Designing a minibinder against an archaeal ArsR-type protein

The target was an HTH arsR-type domain-containing protein from a Thermoproteota archaeon: MNVDLLTEIMRGRGQKYRILLLAAEREVSREDVASSFGITVQAAGKELKELREMFLLEERARPNRKVYGLTELGKTVVESVRSAEQRISSEMRDKAMKIAERRLNELEARIRLAHERAEKMRKLGRDCSAVIREIERMKRERDILLRRMGKMGLRR

The starting binder had three helices and 70 residues: MSESEKKIKELGKELRRLIDELHEAIQQKDEEKVREVLSKIADTIIEILDEATSDEGVDFYLEVPELFFS

Predicted complex (target, then binder):
């Protein structure tokens, strides 16, 4: 679930939420929005007008230019959306780590059993080279899994 | 339809209702309600993921962790 689900909350307008994020950092003009999102100044002005009409932005008094900042409602929306995204990301990370740990345990058990099988074949004088190749493949899979588990833990 | 699929469908309907409720709260300038509804939306999404998660689904999350943890 990597899709920006909160874009759907803004009625499929991810650009509107991103404009609110920009406004959380600093006051924004039409030119700022146009430059940041690669759209026309006219399109940026339309988006800012709509966000003002939703009570999420307000015009700020500045000599010779029109800029917008977050209203208190706008701050609440941004803070609440960020909190929800963090909760979802944290829950997804915890669940993925738990399942990765289970898979690691299963893979390590398979490696142990394959080693035991190879040893039995050697004692019987049988060629175990295919089993040894399988063990090496499983060890590479284990190393990849461990690397990804490390990445998930570092992103907390 | 399995029990899990029925639950996911019910949660999807609840999510759509909560999105409508969010837009209404914004129109009414109700900051407390916006916070409440967004928290419920997060809860509902987490429940859907709990119901839909399988070994195969989580393999995707393990392969592209930056999509979920940035």
């Amino acid at each position: 679930m990597n899709v920006d689900l909160l874009t759907e909350i803004m009625r499929g307008r991810g650009q509107k939420y991103r404009i609110l994020l920009l406004a959380a950092e600093r006051e924004v003009s039409r030119e700022d929005v146009a430059s940041s999102f690669g759209i026309t100044v006219q399109a940026a002005g339309k988006e800012l007008k709509e966000l003002r009409e939703m009570f999420l932005l307000e015009e700020r008094a500045r000599p010779n230019r029109k800029v917008y900042g977050l209203t208190e409602l706008g701050k609440t929306v941004v803070e609440s959306v960020r909190s929800a995204e963090q909760r979802i990301s944290s829950e997804m990370r915890d669940k993925a780590m738990k399942i990765a740990e289970r898979r690691l345990n299963e893979l390590e058990a398979r490696i142990r059993l394959a080693h035991e099988r190879a040893e039995k074949m050697r004692k019987l004088g049988r060629d175990c080279s295919a089993v040894i190749r399988e063990i090496e493949r499983m060890k590479r899979e284990r190393d990849i899994l461990l690397r990804r588990m490390g990445k998930m833990g570092l992103r907390r | 339809m399995s029990e899990s699929e029925k639950k996911i469908k019910e949660l999807g309907k609840e999510l759509r209702r909560l999105i409508d409720e969010l837009h209404e709260a914004i129109q009414q300038k109700d900051e407390e309600k916006v916070r409440e509804v967004l928290s419920k939306i997060a809860d509902t999404i987490i429940e859907i993921l709990d119901e839909a998660t399988s070994d195969e689904g989580v393999d995707f999350y393990l392969e592209v962790p930056e999509l979920f943890f940035s």

The site ran along a helical stretch of the target from Glu72 to Arg103, where nonpolar residues such as Val77, Ile88 and Met92 lay among charged ones. Target Leu6, Met10 and Phe55 bordered it, as did Arg148 and Met152.

All structures and outcomes here were computed, not measured. Each variant was made from the template, the best design so far, and compared with it. Substituted residues belong to the binder, and their contact partners to the target.

In R35S+F68S+F69Q, the original Arg35 hydrogen-bonded to target Thr76, while Phe68 touched Asn2 and Ser89, and Phe69 touched Arg93 and Met152. With these substitutions, the binder was predicted to bind less avidly. No reliable pose emerged, perhaps because small or polar side chains could not replace the aromatic surface.

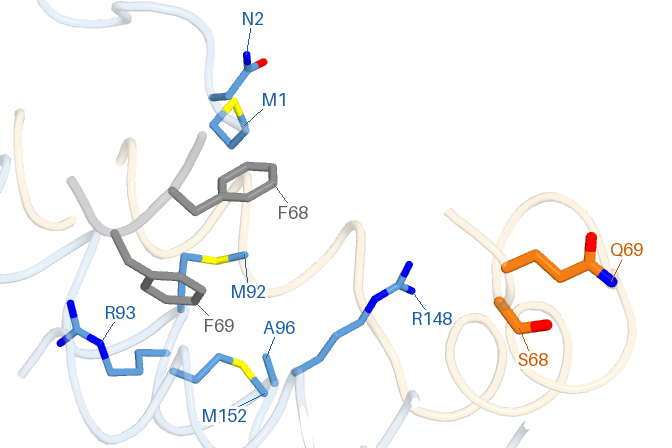
F69Q and F68S near target Asn2, Arg93 and Met152, with old side chains gray, new ones orange and target residues blue. Dashes in these pictures mark polar contacts in a single prediction; some don't hold up in repeat predictions, and the text doesn't count them.

L38F+F69L changed Leu38, which lay in helix 2 against target Ile9, Ser80 and Val81, together with Phe69. Were the pair adopted, the target was expected to be held more weakly. The binder could not be placed confidently; a ring may have been too bulky at position 38.

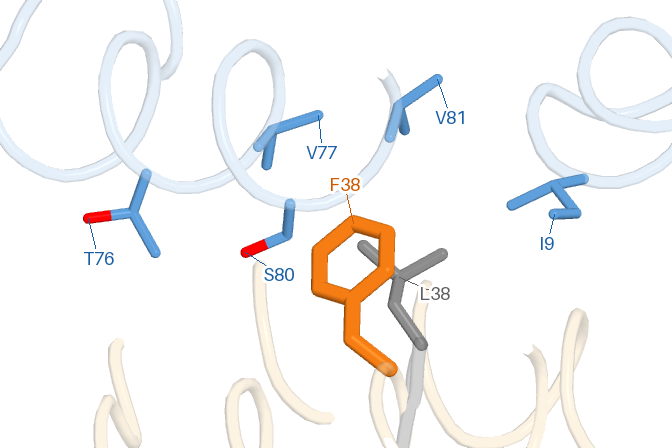
L38F beside target Ile9, Ser80 and Val81.

H23R+L38H replaced the same leucine and His23, which hydrogen-bonded to target Arg11 and the Ile9 backbone. This binder was computed to bind more weakly than the template. Its pose was uncertain, and burying a polar histidine was one plausible cost.

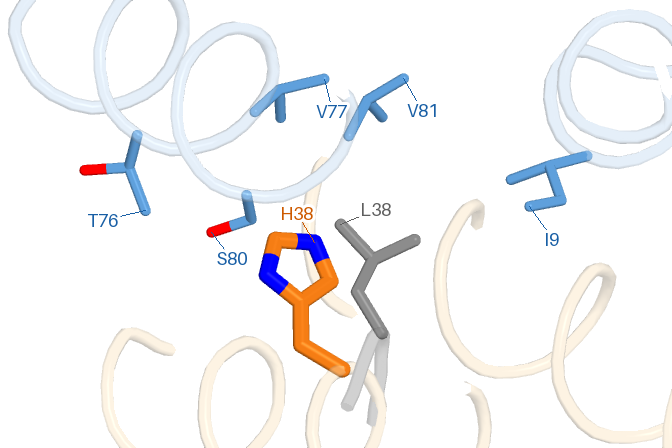
L38H beside target Ile9, Val77 and Val81.

I19Y+L62F enlarged Ile19 in helix 1, which grazed target Glu8, and Leu62 in helix 3, which rested on Ala96, Ala100 and Met152. Predicted recognition improved greatly, and this became the template. In a shifted pose, Tyr19 met target Met10 and Phe62 met Arg148 and Lys151. Added aromatic packing probably outweighed the lost salt bridge from binder Asp59 to Arg103, though neither substitution was tested alone.

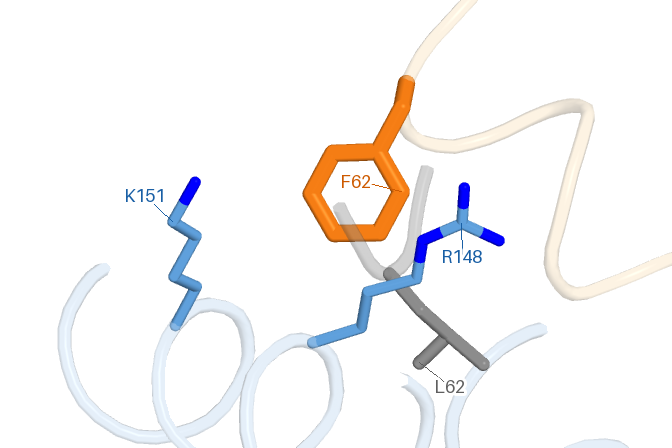
L62F with target Arg148 and Lys151.

K29L+L67Y altered loop residue Lys29, against target Phe55, and Leu67, which brushed Met10 and Arg11. With both, the binder was expected to bind far less avidly. Leu29 kept Phe55, but Tyr67 found no steady partner. Losses along helix 3, where binder Val58 left Ala100 and Tyr61 left Arg93 and Met152, may explain the decline.

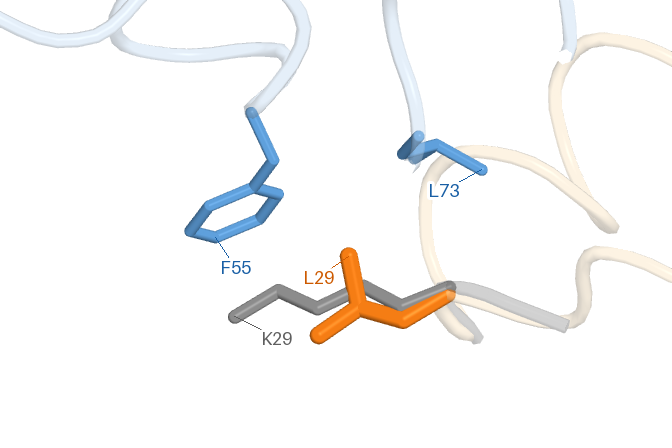
K29L with target Phe55 and Leu73.

Y19V+E31D+R35E+E66V replaced Tyr19 on target Met10, Glu31 on Glu72, Leu73 and Thr76, Arg35 on Thr76, and Glu66, salt-bridged to Arg155. In the prediction, the target was held far more weakly. No dependable pose remained. Removing a ring and a salt bridge while adding negative charge near target Glu72 could all have contributed.

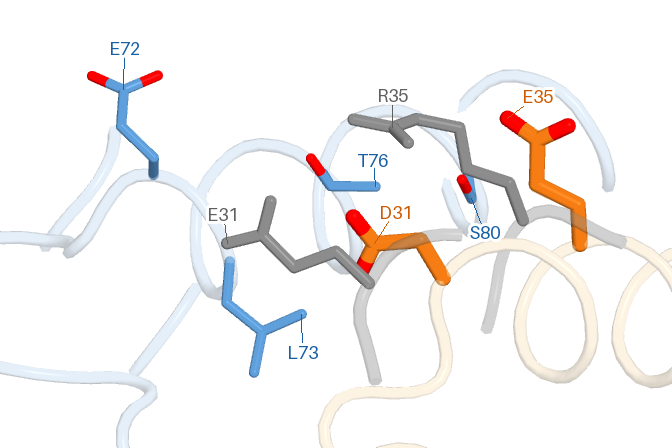
E31D and R35E near target Glu72, Leu73 and Thr76.

D20R+I26V+R35H changed Asp20, which grazed target Met1, Ile26, lightly touching the patch around Phe55 and Val77, and Arg35 on Thr76. Modelled binding was much weaker than the template's. The pose moved: Val26 met target Met54 and Leu56, while His35 only brushed Ser80. Losing the Thr76 hydrogen bond and helix 3 packing likely mattered.

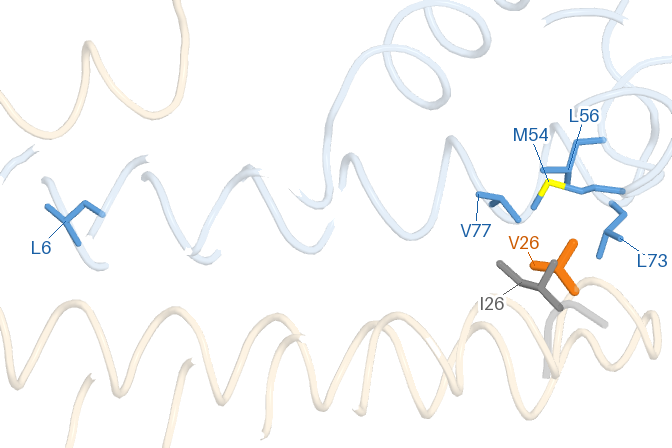
I26V among target Met54, Leu56 and Val77.

In L22Y+F68Y+F69M, the old Leu22 skimmed target Met10, Phe68 lay on Met10 and Ile88, and Phe69 shared a backbone hydrogen bond with Arg11. Recognition was predicted to deteriorate sharply. No trustworthy pose was found; the new hydroxyls may have suited these nonpolar surroundings poorly.

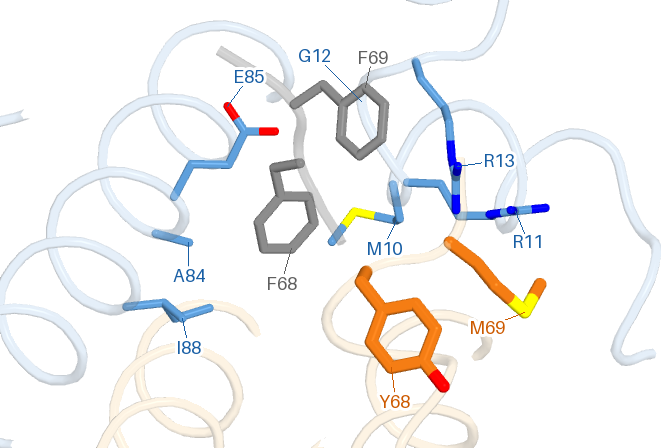
F69M and F68Y near target Met10, Arg11 and Ile88.

I46Y+L49Y+F69Y put tyrosines in place of Ile46, on target Ile88 and Glu91, Leu49, on Met92, and Phe69, by Arg11. With these, the binder was expected to bind far less avidly. Its placement was unresolved, possibly because the closely packed face of helix 2 lacked room for rings.

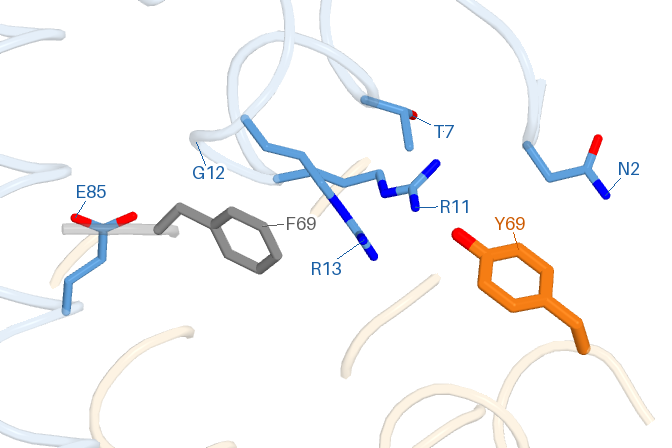
F69Y near target Arg11, Gly12 and Arg13.

H23R+K29Q changed His23, now barely reaching target Leu6, and Lys29 on Phe55. The target was predicted to be held more tightly, and both were carried forward. Arg23 had no steady partner, Gln29 touched both Phe55 and Leu73, and binder Phe62 gained Met152. That extra packing may have helped. Arginine's acceptance here also pointed to L38H as the likelier problem in the earlier pair.

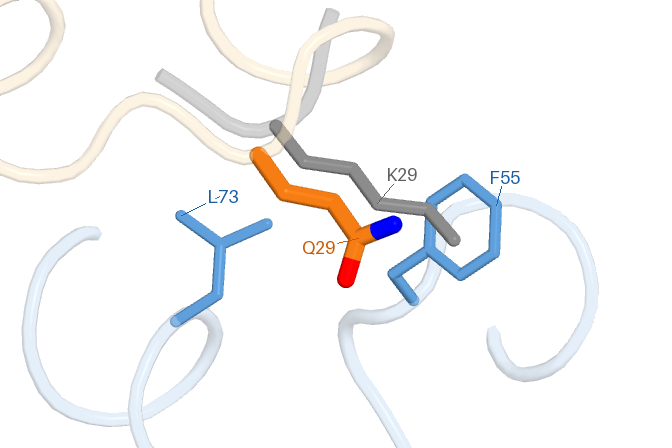
K29Q with target Phe55 and Leu73.

G12K+E31R+L67E+F68I involved Gly12, without steady contacts, Glu31 beside target Glu72, Leu67 grazing Met10, and Phe68 on Ile88, Ser89 and Met92. This binder was computed to bind more strongly and became the template. In a shifted pose, Arg31 kept its predecessor's packing and formed a salt bridge with Glu72. Lys12 and Glu67 had no lasting partners, and Ile68 only brushed Met92. Charge reversal at position 31 was a plausible cause, though never isolated.

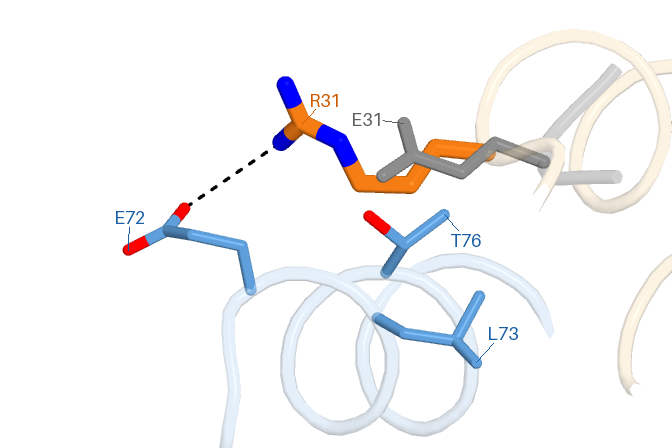
E31R with target Glu72, Leu73 and Thr76.

V37T+Y61F altered Val37, which had no regular partner, and Tyr61, just touching target Met92. Predicted recognition continued about unaltered, so the template stayed. The pose shifted and Phe61 settled on Met92 and Ala96, but the added contacts brought no clear benefit.

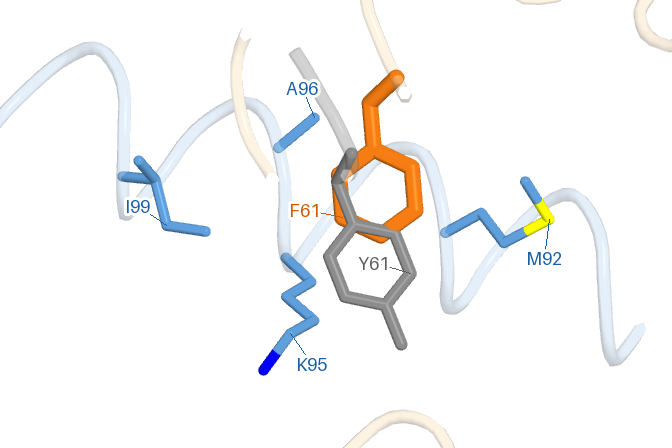
Y61F near target Met92 and Ala96.

S4A+D59N changed two residues lacking steady target contacts. With them, the binder was expected to bind much as before. Neither new side chain engaged the target, which probably explained the indifference, although the pose moved.

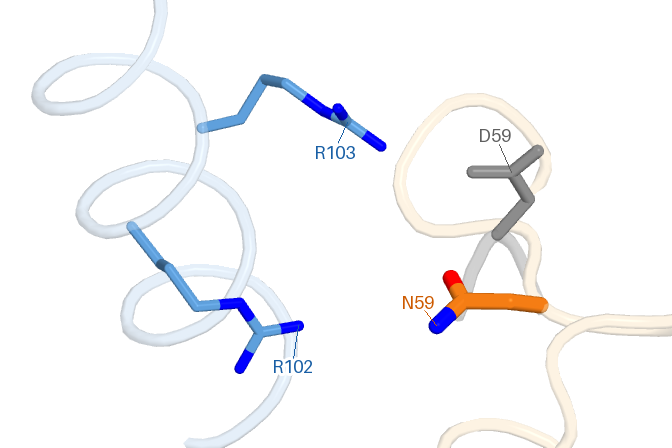
D59N near target Arg102 and Arg103.

Q27A+I45V+V58A+Y61F trimmed Gln27, which grazed target Met1 and Phe55, Ile45 on Ile88, Val58 on Ile99, and Tyr61 by Met92. In the model, the target was held about equally tightly. Val45 retained Ile88, while the other three made only glancing contacts, suggesting some tolerance for smaller side chains.

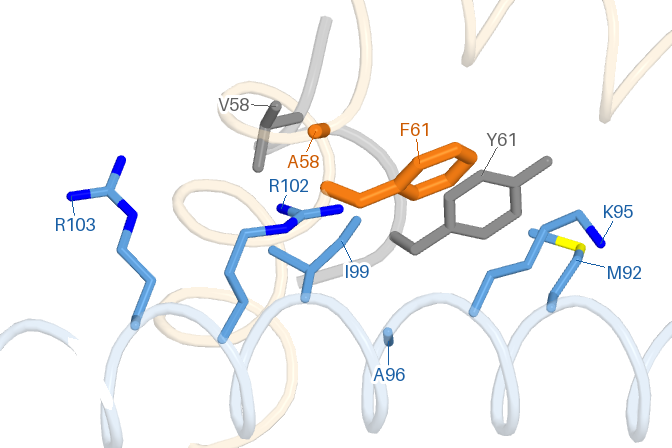
Y61F and V58A near target Met92 and Ile99.

R23M+R35Q+S39N+L49M replaced Arg23, now on target Met1 and Leu6, Arg35 on Thr76, Ser39, hydrogen-bonded to Arg87, and Leu49 by Met92 and Lys95. Computed binding was weaker than the template's. Both methionines gained packing in a shifted pose, but Asn39 scarcely reached Arg87 and binder Val34 left Val77. Helix 2 may have been seated less well.

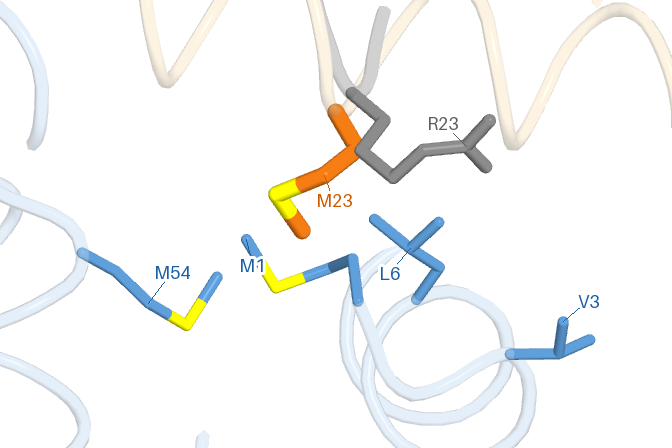
R23M with target Met1, Leu6 and Met54.

S54K+Y61F+P65A changed Ser54 and Pro65, both without stable contacts, and Tyr61 at the edge of target Met92. Recognition was predicted to improve, and this became the template. The pose shifted, setting Phe61 against target Lys95, Ala96 and Ile99, and Ala65 against Met152. Lys54 stayed free, and binder Asp50 gained a salt bridge to Lys95. Since Y61F had appeared in neutral variants, removing a helix-distorting proline may have made the difference.

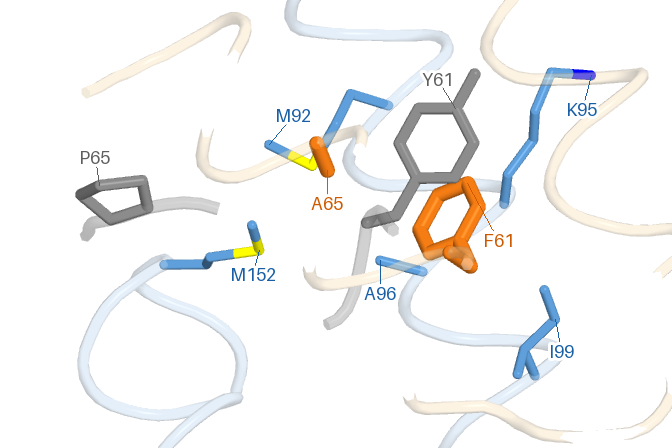
Y61F and P65A with target Lys95, Ala96, Ile99 and Met152.

R35K+T53N exchanged Arg35 on target Thr76 and Thr53 on Lys95 and Ile99. With this pair, the binder was predicted to bind about as before, and the template stood. Lys35 kept Thr76 and Asn53 kept Lys95, apparently enough to offset small packing losses.

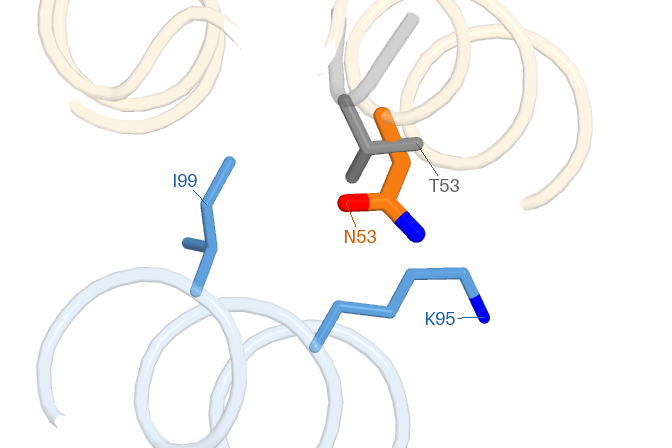
T53N with target Lys95 and Ile99.

R31S+R35Y+A42F+D50Q replaced Arg31 and Asp50, salt-bridged to target Glu72 and Lys95 respectively, Arg35 on Thr76, and Ala42, tucked against Ala84 and Ile88. Were these adopted, the target was expected to be held far more weakly. No credible pose emerged. Losing both charge pairs and crowding position 42 were likely causes.

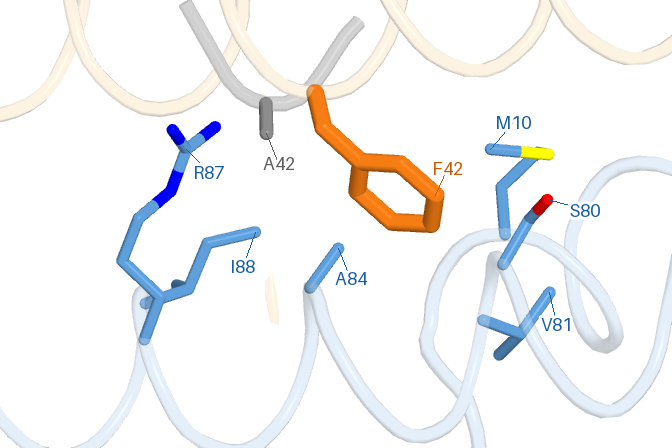
A42F near target Ala84, Arg87 and Ile88.

The best design carried G12K+I19Y+H23R+K29Q+E31R+S54K+Y61F+L62F+P65A+L67E+F68I and was predicted to bind far better than the start, with a confidently modelled interface: MSESEKKIKELKKELRRLYDELREAIQQQDREKVREVLSKIADTIIEILDEATKDEGVDFFFEVAEEIFS

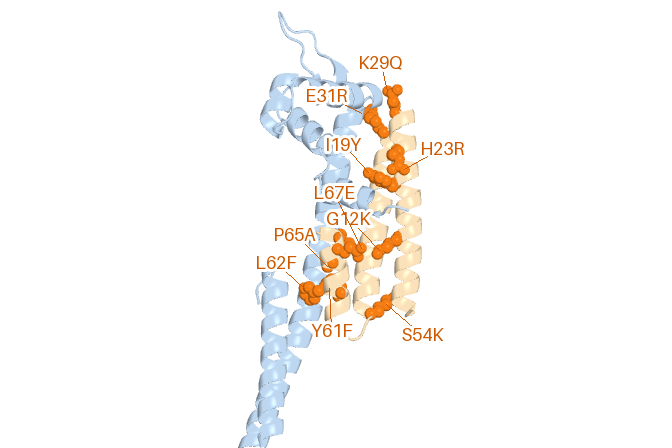
The final complex, with the target pale blue, the binder pale orange and side chains that differ from the start as orange spheres.

The predictions favored a compact aliphatic face on binder helix 2, with Val34, Leu38, Ala42, Ile46 and Leu49 following the target from Val77 to Met92. Complementary charges flanked it: binder Arg31 against Glu72, Asp43 against Arg87 and Asp50 against Lys95. Position 35 accepted arginine or lysine, and glutamine suited position 29 beside target Phe55.

Aromatic rings were favored on the binder's outer helices, with Tyr19 by target Leu6 and Ile9, Phe61 and Phe62 around Ala96, and Phe69 on Ile88 and Met92, together with alanine in place of proline at position 65. The predictions argued against rings at binder positions 38, 42, 46 and 49, against replacing Phe69, and against removing the charges at 31, 35 and 50. Because substitutions always came in groups, each of these preferences remained an inference.